The target was a bacterial cytidine deaminase: MAGTTPAAGLLAAAKALLPLAAARYSNFPVGAVIEDDSGGVHPGVNVESVSYGLTVCAERSALFGALARGARAFRRLAVVAERLKPVLPCGACRQVLLEYAPDLVIVVEGADGRPEEIALRDLLPRPFTRLQPAP

The starting antibody Fv, numbered sequentially along each chain, was: VH: QVQLVQSGAEVKKPGSSVKVSCKASGGSFSTYLMNWVRQAPGQGLEWMGGILLFYDATNYAQKFQGRVTITADKSTSTAYMELSSLRSEDTAVYYCARLPVFPDEEFIKNAVWGQGTTVTVSS VL: QSVLTQPPSASGTPGQRVTISCSGSSSNDDLVGINWYQQLPGTAPKLLIYDNNKRPSGVPDRFSGSKSGTSASLAISGLQSEDEADYYCAARRKGTTAVVFGGGIKLTVL

All structures and binding effects were predicted from computer models rather than measured.

## Variant 1: light-chain T97Y

Light-chain T97, in CDR-L3, only grazed P19 and L20 on a target helix. With tyrosine there, the Fv was predicted to bind worse, and the starting design remained the parent. The ring could not be placed reliably, so contacts did not explain the loss.

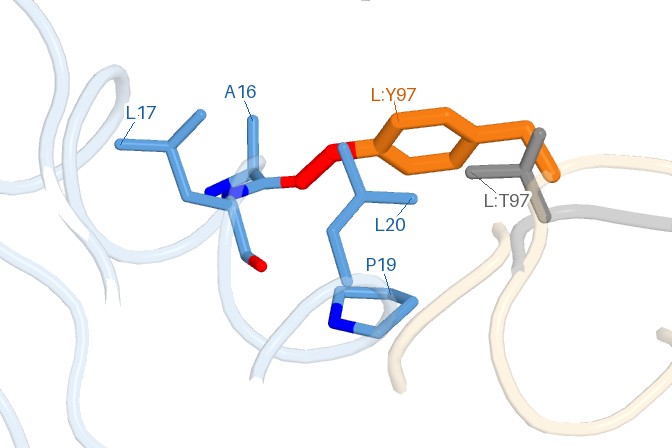
Light-chain T97Y (old side chain gray, new orange) with target A16, L17, P19 and L20 (blue). Here and below, any dashes link polar atoms that lie close in one sampled model; the text follows the consensus of the predictions, so the two can differ.

## Variant 2: heavy-chain Y55F

In CDR-H2, heavy-chain Y55 hydrogen-bonded to the backbone of target A13 and lay against L17 and P43. Removing its hydroxyl was predicted to be beneficial, and this variant became the parent. F55 contacted target A13 and L17 on the helix and V33, V41 and P43 on the strands, while heavy-chain F54 reached target T5. The nonpolar patch probably suited a plain ring better than a hydroxyl, which is costly to bury.

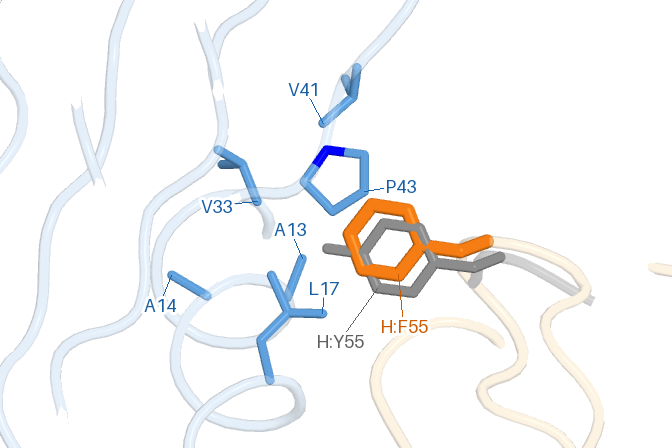
Heavy-chain Y55F with target A13, L17, V33, V41 and P43.

## Variant 3: heavy-chain T58A

Heavy-chain T58, also in CDR-H2, had no lasting contact with the target. Alanine was predicted to be neutral and was not kept. It too stayed off the interface, which likely explained the tolerance.

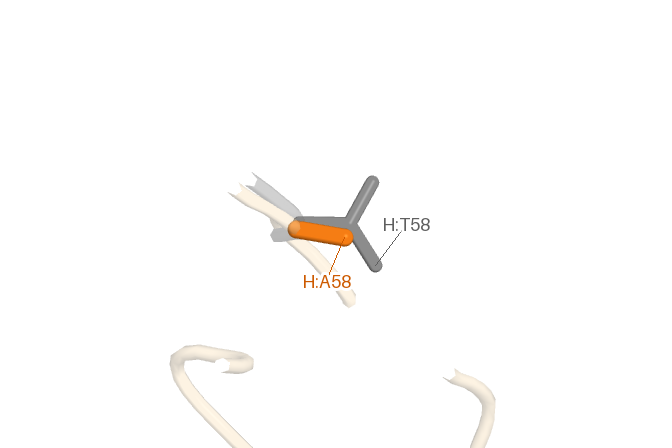
Heavy-chain T58A, with no target residue near enough to draw.

## Variant 4: light-chain R92Y

Light-chain R92 in CDR-L3 rested on target P19 and hydrogen-bonded to its backbone. The calculation neither favored nor disfavored tyrosine, so arginine stayed. Y92 lost the hydrogen bond but still covered the proline, suggesting that the bond was dispensable, although contacts also shifted elsewhere.

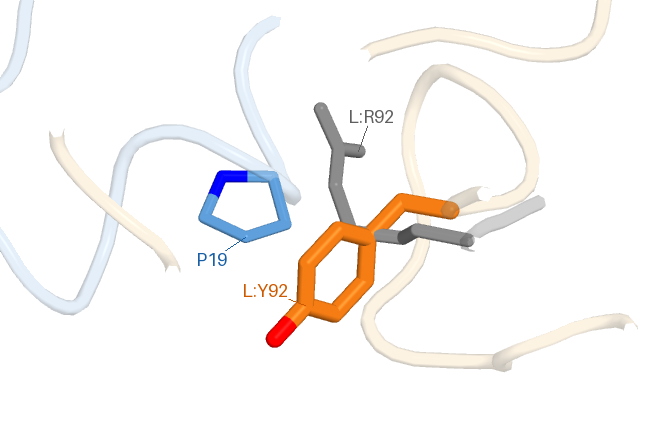
Light-chain R92Y beside target P19.

## Variant 5: heavy-chain F54L

The CDR-H2 ring of heavy-chain F54 touched target T5, A13 and V41. Leucine was predicted to bind about as well, and the parent stood. Of those partners L54 retained only V41, and heavy-chain F55 lost target A13. A full ring at position 54 thus seemed unnecessary.

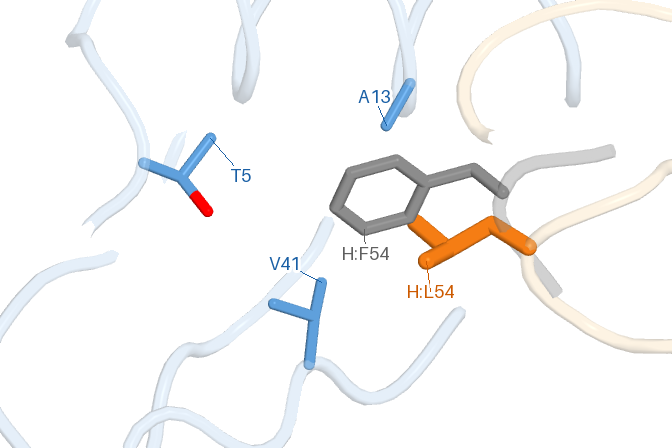
Heavy-chain F54L with target T5, A13 and V41.

## Variant 6: heavy-chain A57M

Heavy-chain A57 in CDR-H2 did not consistently reach the target. Methionine was predicted to stabilize the complex and was carried forward. It brushed target L20 and P43, so its long, flexible side chain may have extended the nonpolar interface, though such faint contacts offered only a partial explanation.

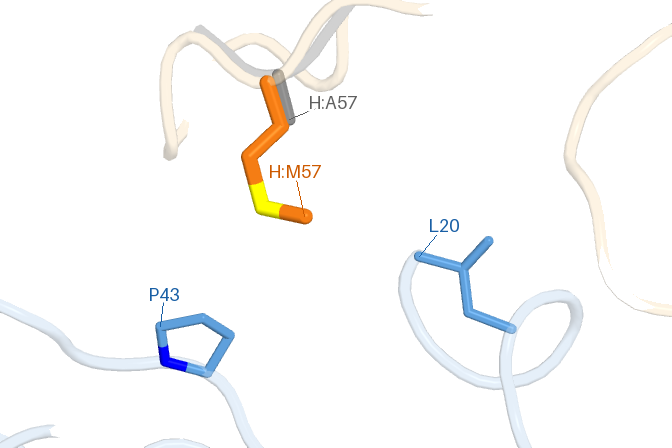
Heavy-chain A57M near target L20 and P43.

## Variant 7: heavy-chain F55L

In this parent, heavy-chain F55 lay against target A13, L17, V33, V41, H42 and P43. The calculation disfavored leucine, and phenylalanine was retained. L55 held on to target L17, V41 and P43 but lost the rest. Hydrophobicity alone was apparently insufficient, and the ring's breadth probably helped fill the space between helix and strands.

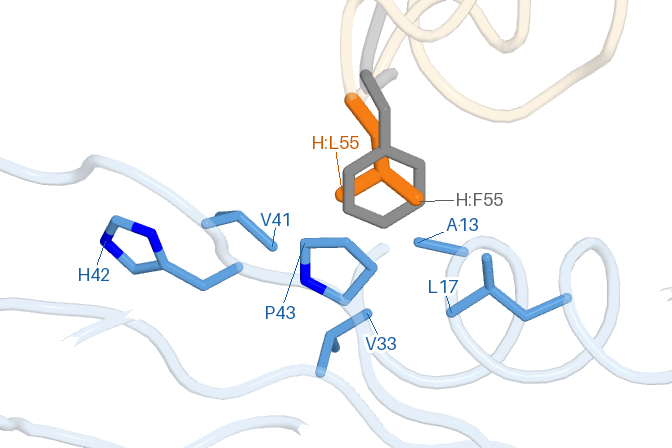
Heavy-chain F55L with target A13, L17, V33, V41, H42 and P43.

## Variant 8: light-chain R92W

Light-chain R92 now leaned on target P19 without a hydrogen bond. The mutation to tryptophan was predicted to be deleterious and was dropped. W92 still met the proline, and light-chain T97 gained target L20, so contacts left the result unexplained. Since tyrosine had been tolerated, the larger indole may have crowded CDR-L3.

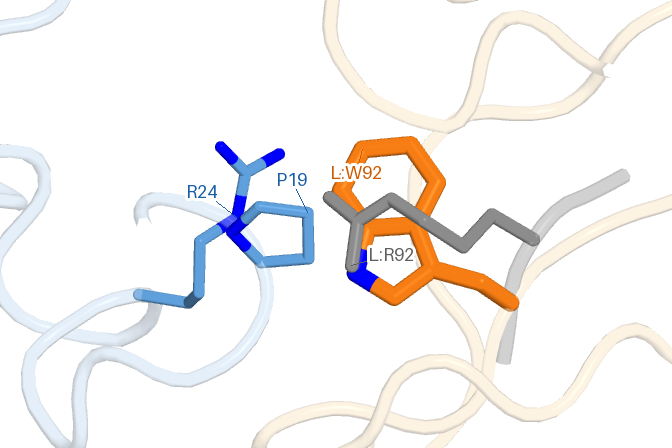
Light-chain R92W with target P19 and R24.

## Variant 9: light-chain T96S

Light-chain T96 in CDR-L3 skimmed target P19 and L20. Serine left predicted binding essentially unchanged and was not adopted. S96 formed a backbone-to-backbone hydrogen bond with target P19, an interaction that requires no particular side chain.

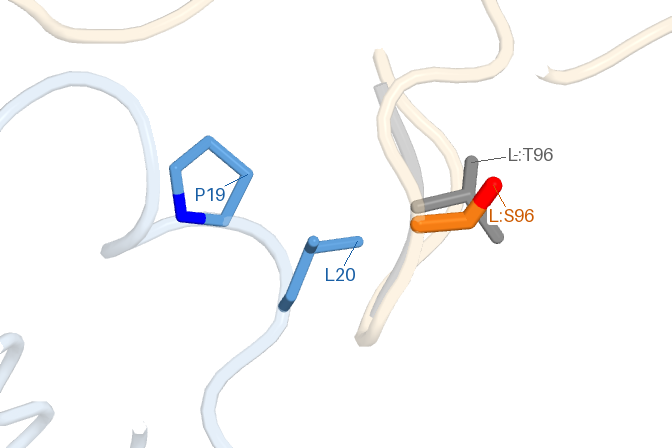
Light-chain T96S near target P19 and L20.

## Variant 10: heavy-chain F102V

From CDR-H3, heavy-chain F102 contacted target L18 on the helix and E82 in a loop. The valine variant was predicted to bind better and became the parent. V102 sat against target L18 and P19. Meanwhile, light-chain K94 gained a hydrogen bond to target N27, and light-chain T97 settled onto target P19. Removing the bulky ring may have let both CDR3 loops fit more closely.

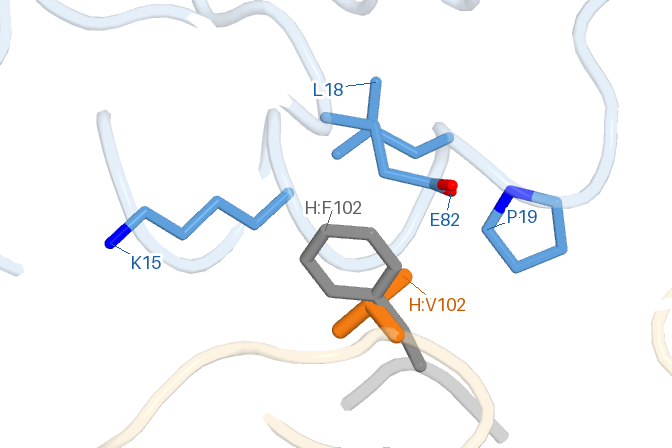
Heavy-chain F102V with target K15, L18, P19 and E82.

## Variant 11: light-chain T97Y

Light-chain T97, now resting on target P19, was again changed to tyrosine. In this background the mutation was predicted to be neutral, and threonine stayed. Y97 contacted target P19 and L20 and hydrogen-bonded to the backbone of A16, but light-chain T96 lost its backbone bond to target P19. The gains and the loss may have cancelled.

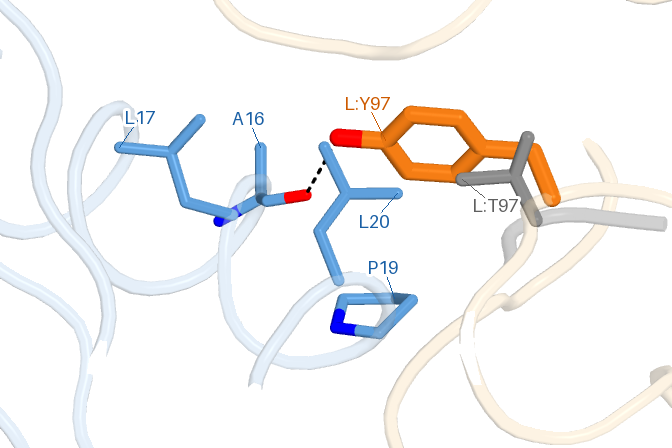
Light-chain T97Y with target A16, L17, P19 and L20.

## Variant 12: heavy-chain V102T

Heavy-chain V102, touching target L18 and P19, was exchanged for the similarly shaped but polar threonine. The calculation showed no clear preference, leaving valine in place. T102 made only glancing contact with target K15, L18 and E82. Valine's advantage over phenylalanine therefore probably owed more to compactness than to hydrophobic contact.

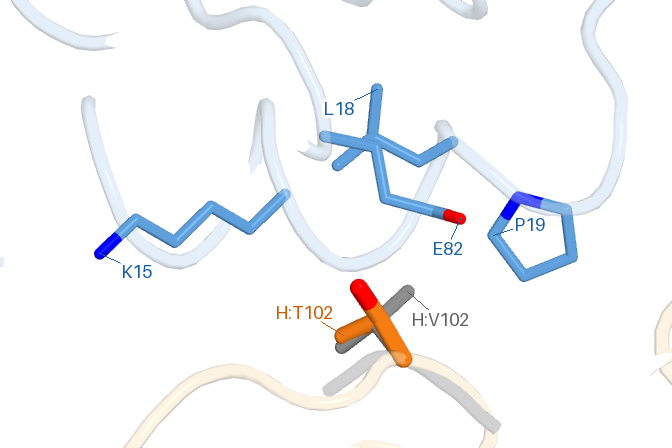
Heavy-chain V102T with target K15, L18, P19 and E82.

## Variant 13: light-chain T96S

Serine was retried at light-chain T96, whose backbone now hydrogen-bonded to that of target P19. It was predicted neither to stabilize nor to destabilize the complex and was not kept. The bond persisted, suggesting that threonine's methyl group contributed little.

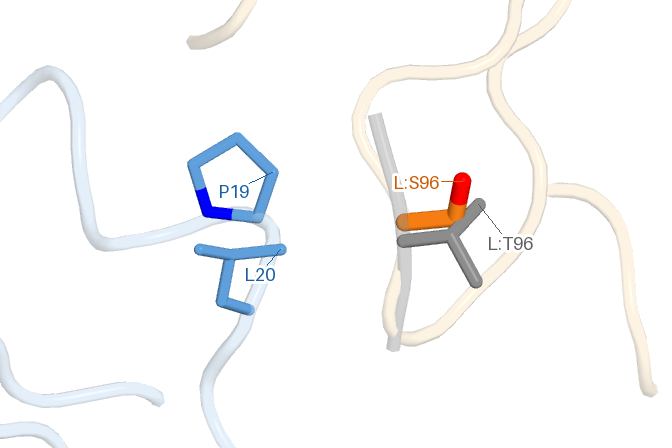
Light-chain T96S beside target P19 and L20.

## Variant 14: heavy-chain L53P

Heavy-chain L53 in CDR-H2 had no regular partner on the target. Proline was favored by the calculation and joined the parent. P53 also lacked a partner, but heavy-chain M57 now engaged target L17 and P43, and heavy-chain T31 reached target A13. Heavy-chain V102 let go of target L18, and light-chain T97 of target P19. Proline restricts the backbone and may have helped indirectly by shaping CDR-H2.

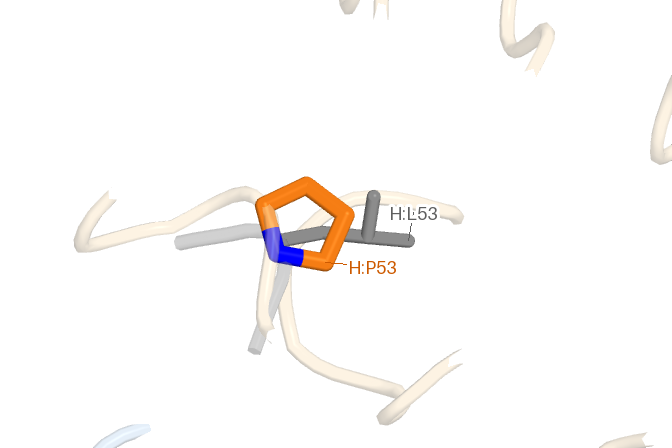
Heavy-chain L53P, with no target residue close enough to show.

## Variant 15: heavy-chain F107Y

Heavy-chain F107 in CDR-H3 covered target A12, K15 and A16. Adding a hydroxyl was predicted to be neutral, and the parent was retained. Y107 made no persistent target contact, while heavy-chain D104 gained a salt bridge to target K85 that may have compensated.

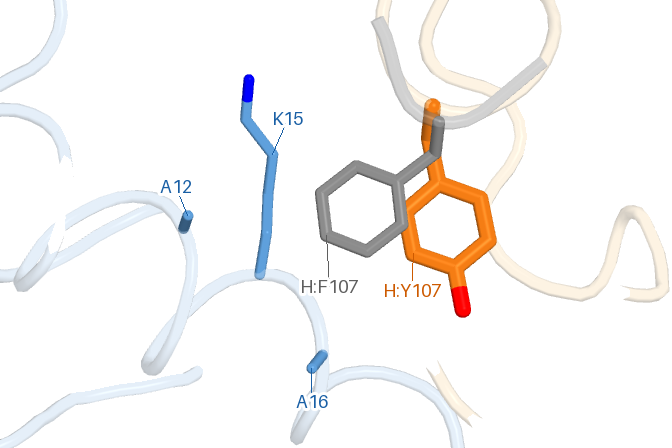
Heavy-chain F107Y with target A12, K15 and A16.

## The final design

The best design carried heavy-chain L53P/Y55F/A57M/F102V and an unchanged light chain. It was predicted to bind far better than the start, with a confidently modelled interface.

Its sequence was: VH: QVQLVQSGAEVKKPGSSVKVSCKASGGSFSTYLMNWVRQAPGQGLEWMGGILPFFDMTNYAQKFQGRVTITADKSTSTAYMELSSLRSEDTAVYYCARLPVVPDEEFIKNAVWGQGTTVTVSS VL: QSVLTQPPSASGTPGQRVTISCSGSSSNDDLVGINWYQQLPGTAPKLLIYDNNKRPSGVPDRFSGSKSGTSASLAISGLQSEDEADYYCAARRKGTTAVVFGGGIKLTVL

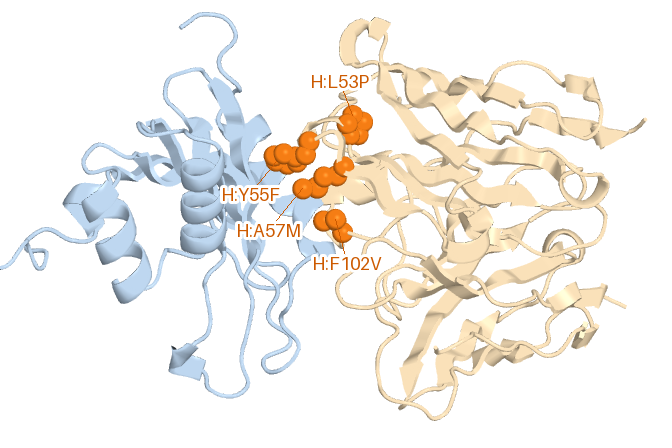
The final complex, with the target pale blue, the binder pale orange and mutated side chains as orange spheres.

## What the predictions favored

The predictions favored nonpolar CDR-H2 side chains across the target's helix and strands, around A13, L17, V41 and P43. On the heavy chain, that meant phenylalanine at 55 and methionine at 57, with proline at 53 as a likely support and either phenylalanine or leucine at 54. In CDR-H3, a compact, branched residue suited position 102.

Heavy-chain D104 formed a salt bridge with target K15, and heavy-chain T31, L52 and F107 lined the helix, though none was shown to be essential. Light-chain R92, G95 and T96 hydrogen-bonded to the backbone of target P19, and no CDR-L3 mutation tried improved predicted binding.

The calculations argued against tyrosine or leucine at heavy-chain 55, phenylalanine at heavy-chain 102 and tryptophan at light-chain 92. Tyrosine at light-chain 97 was predicted to be neutral at best.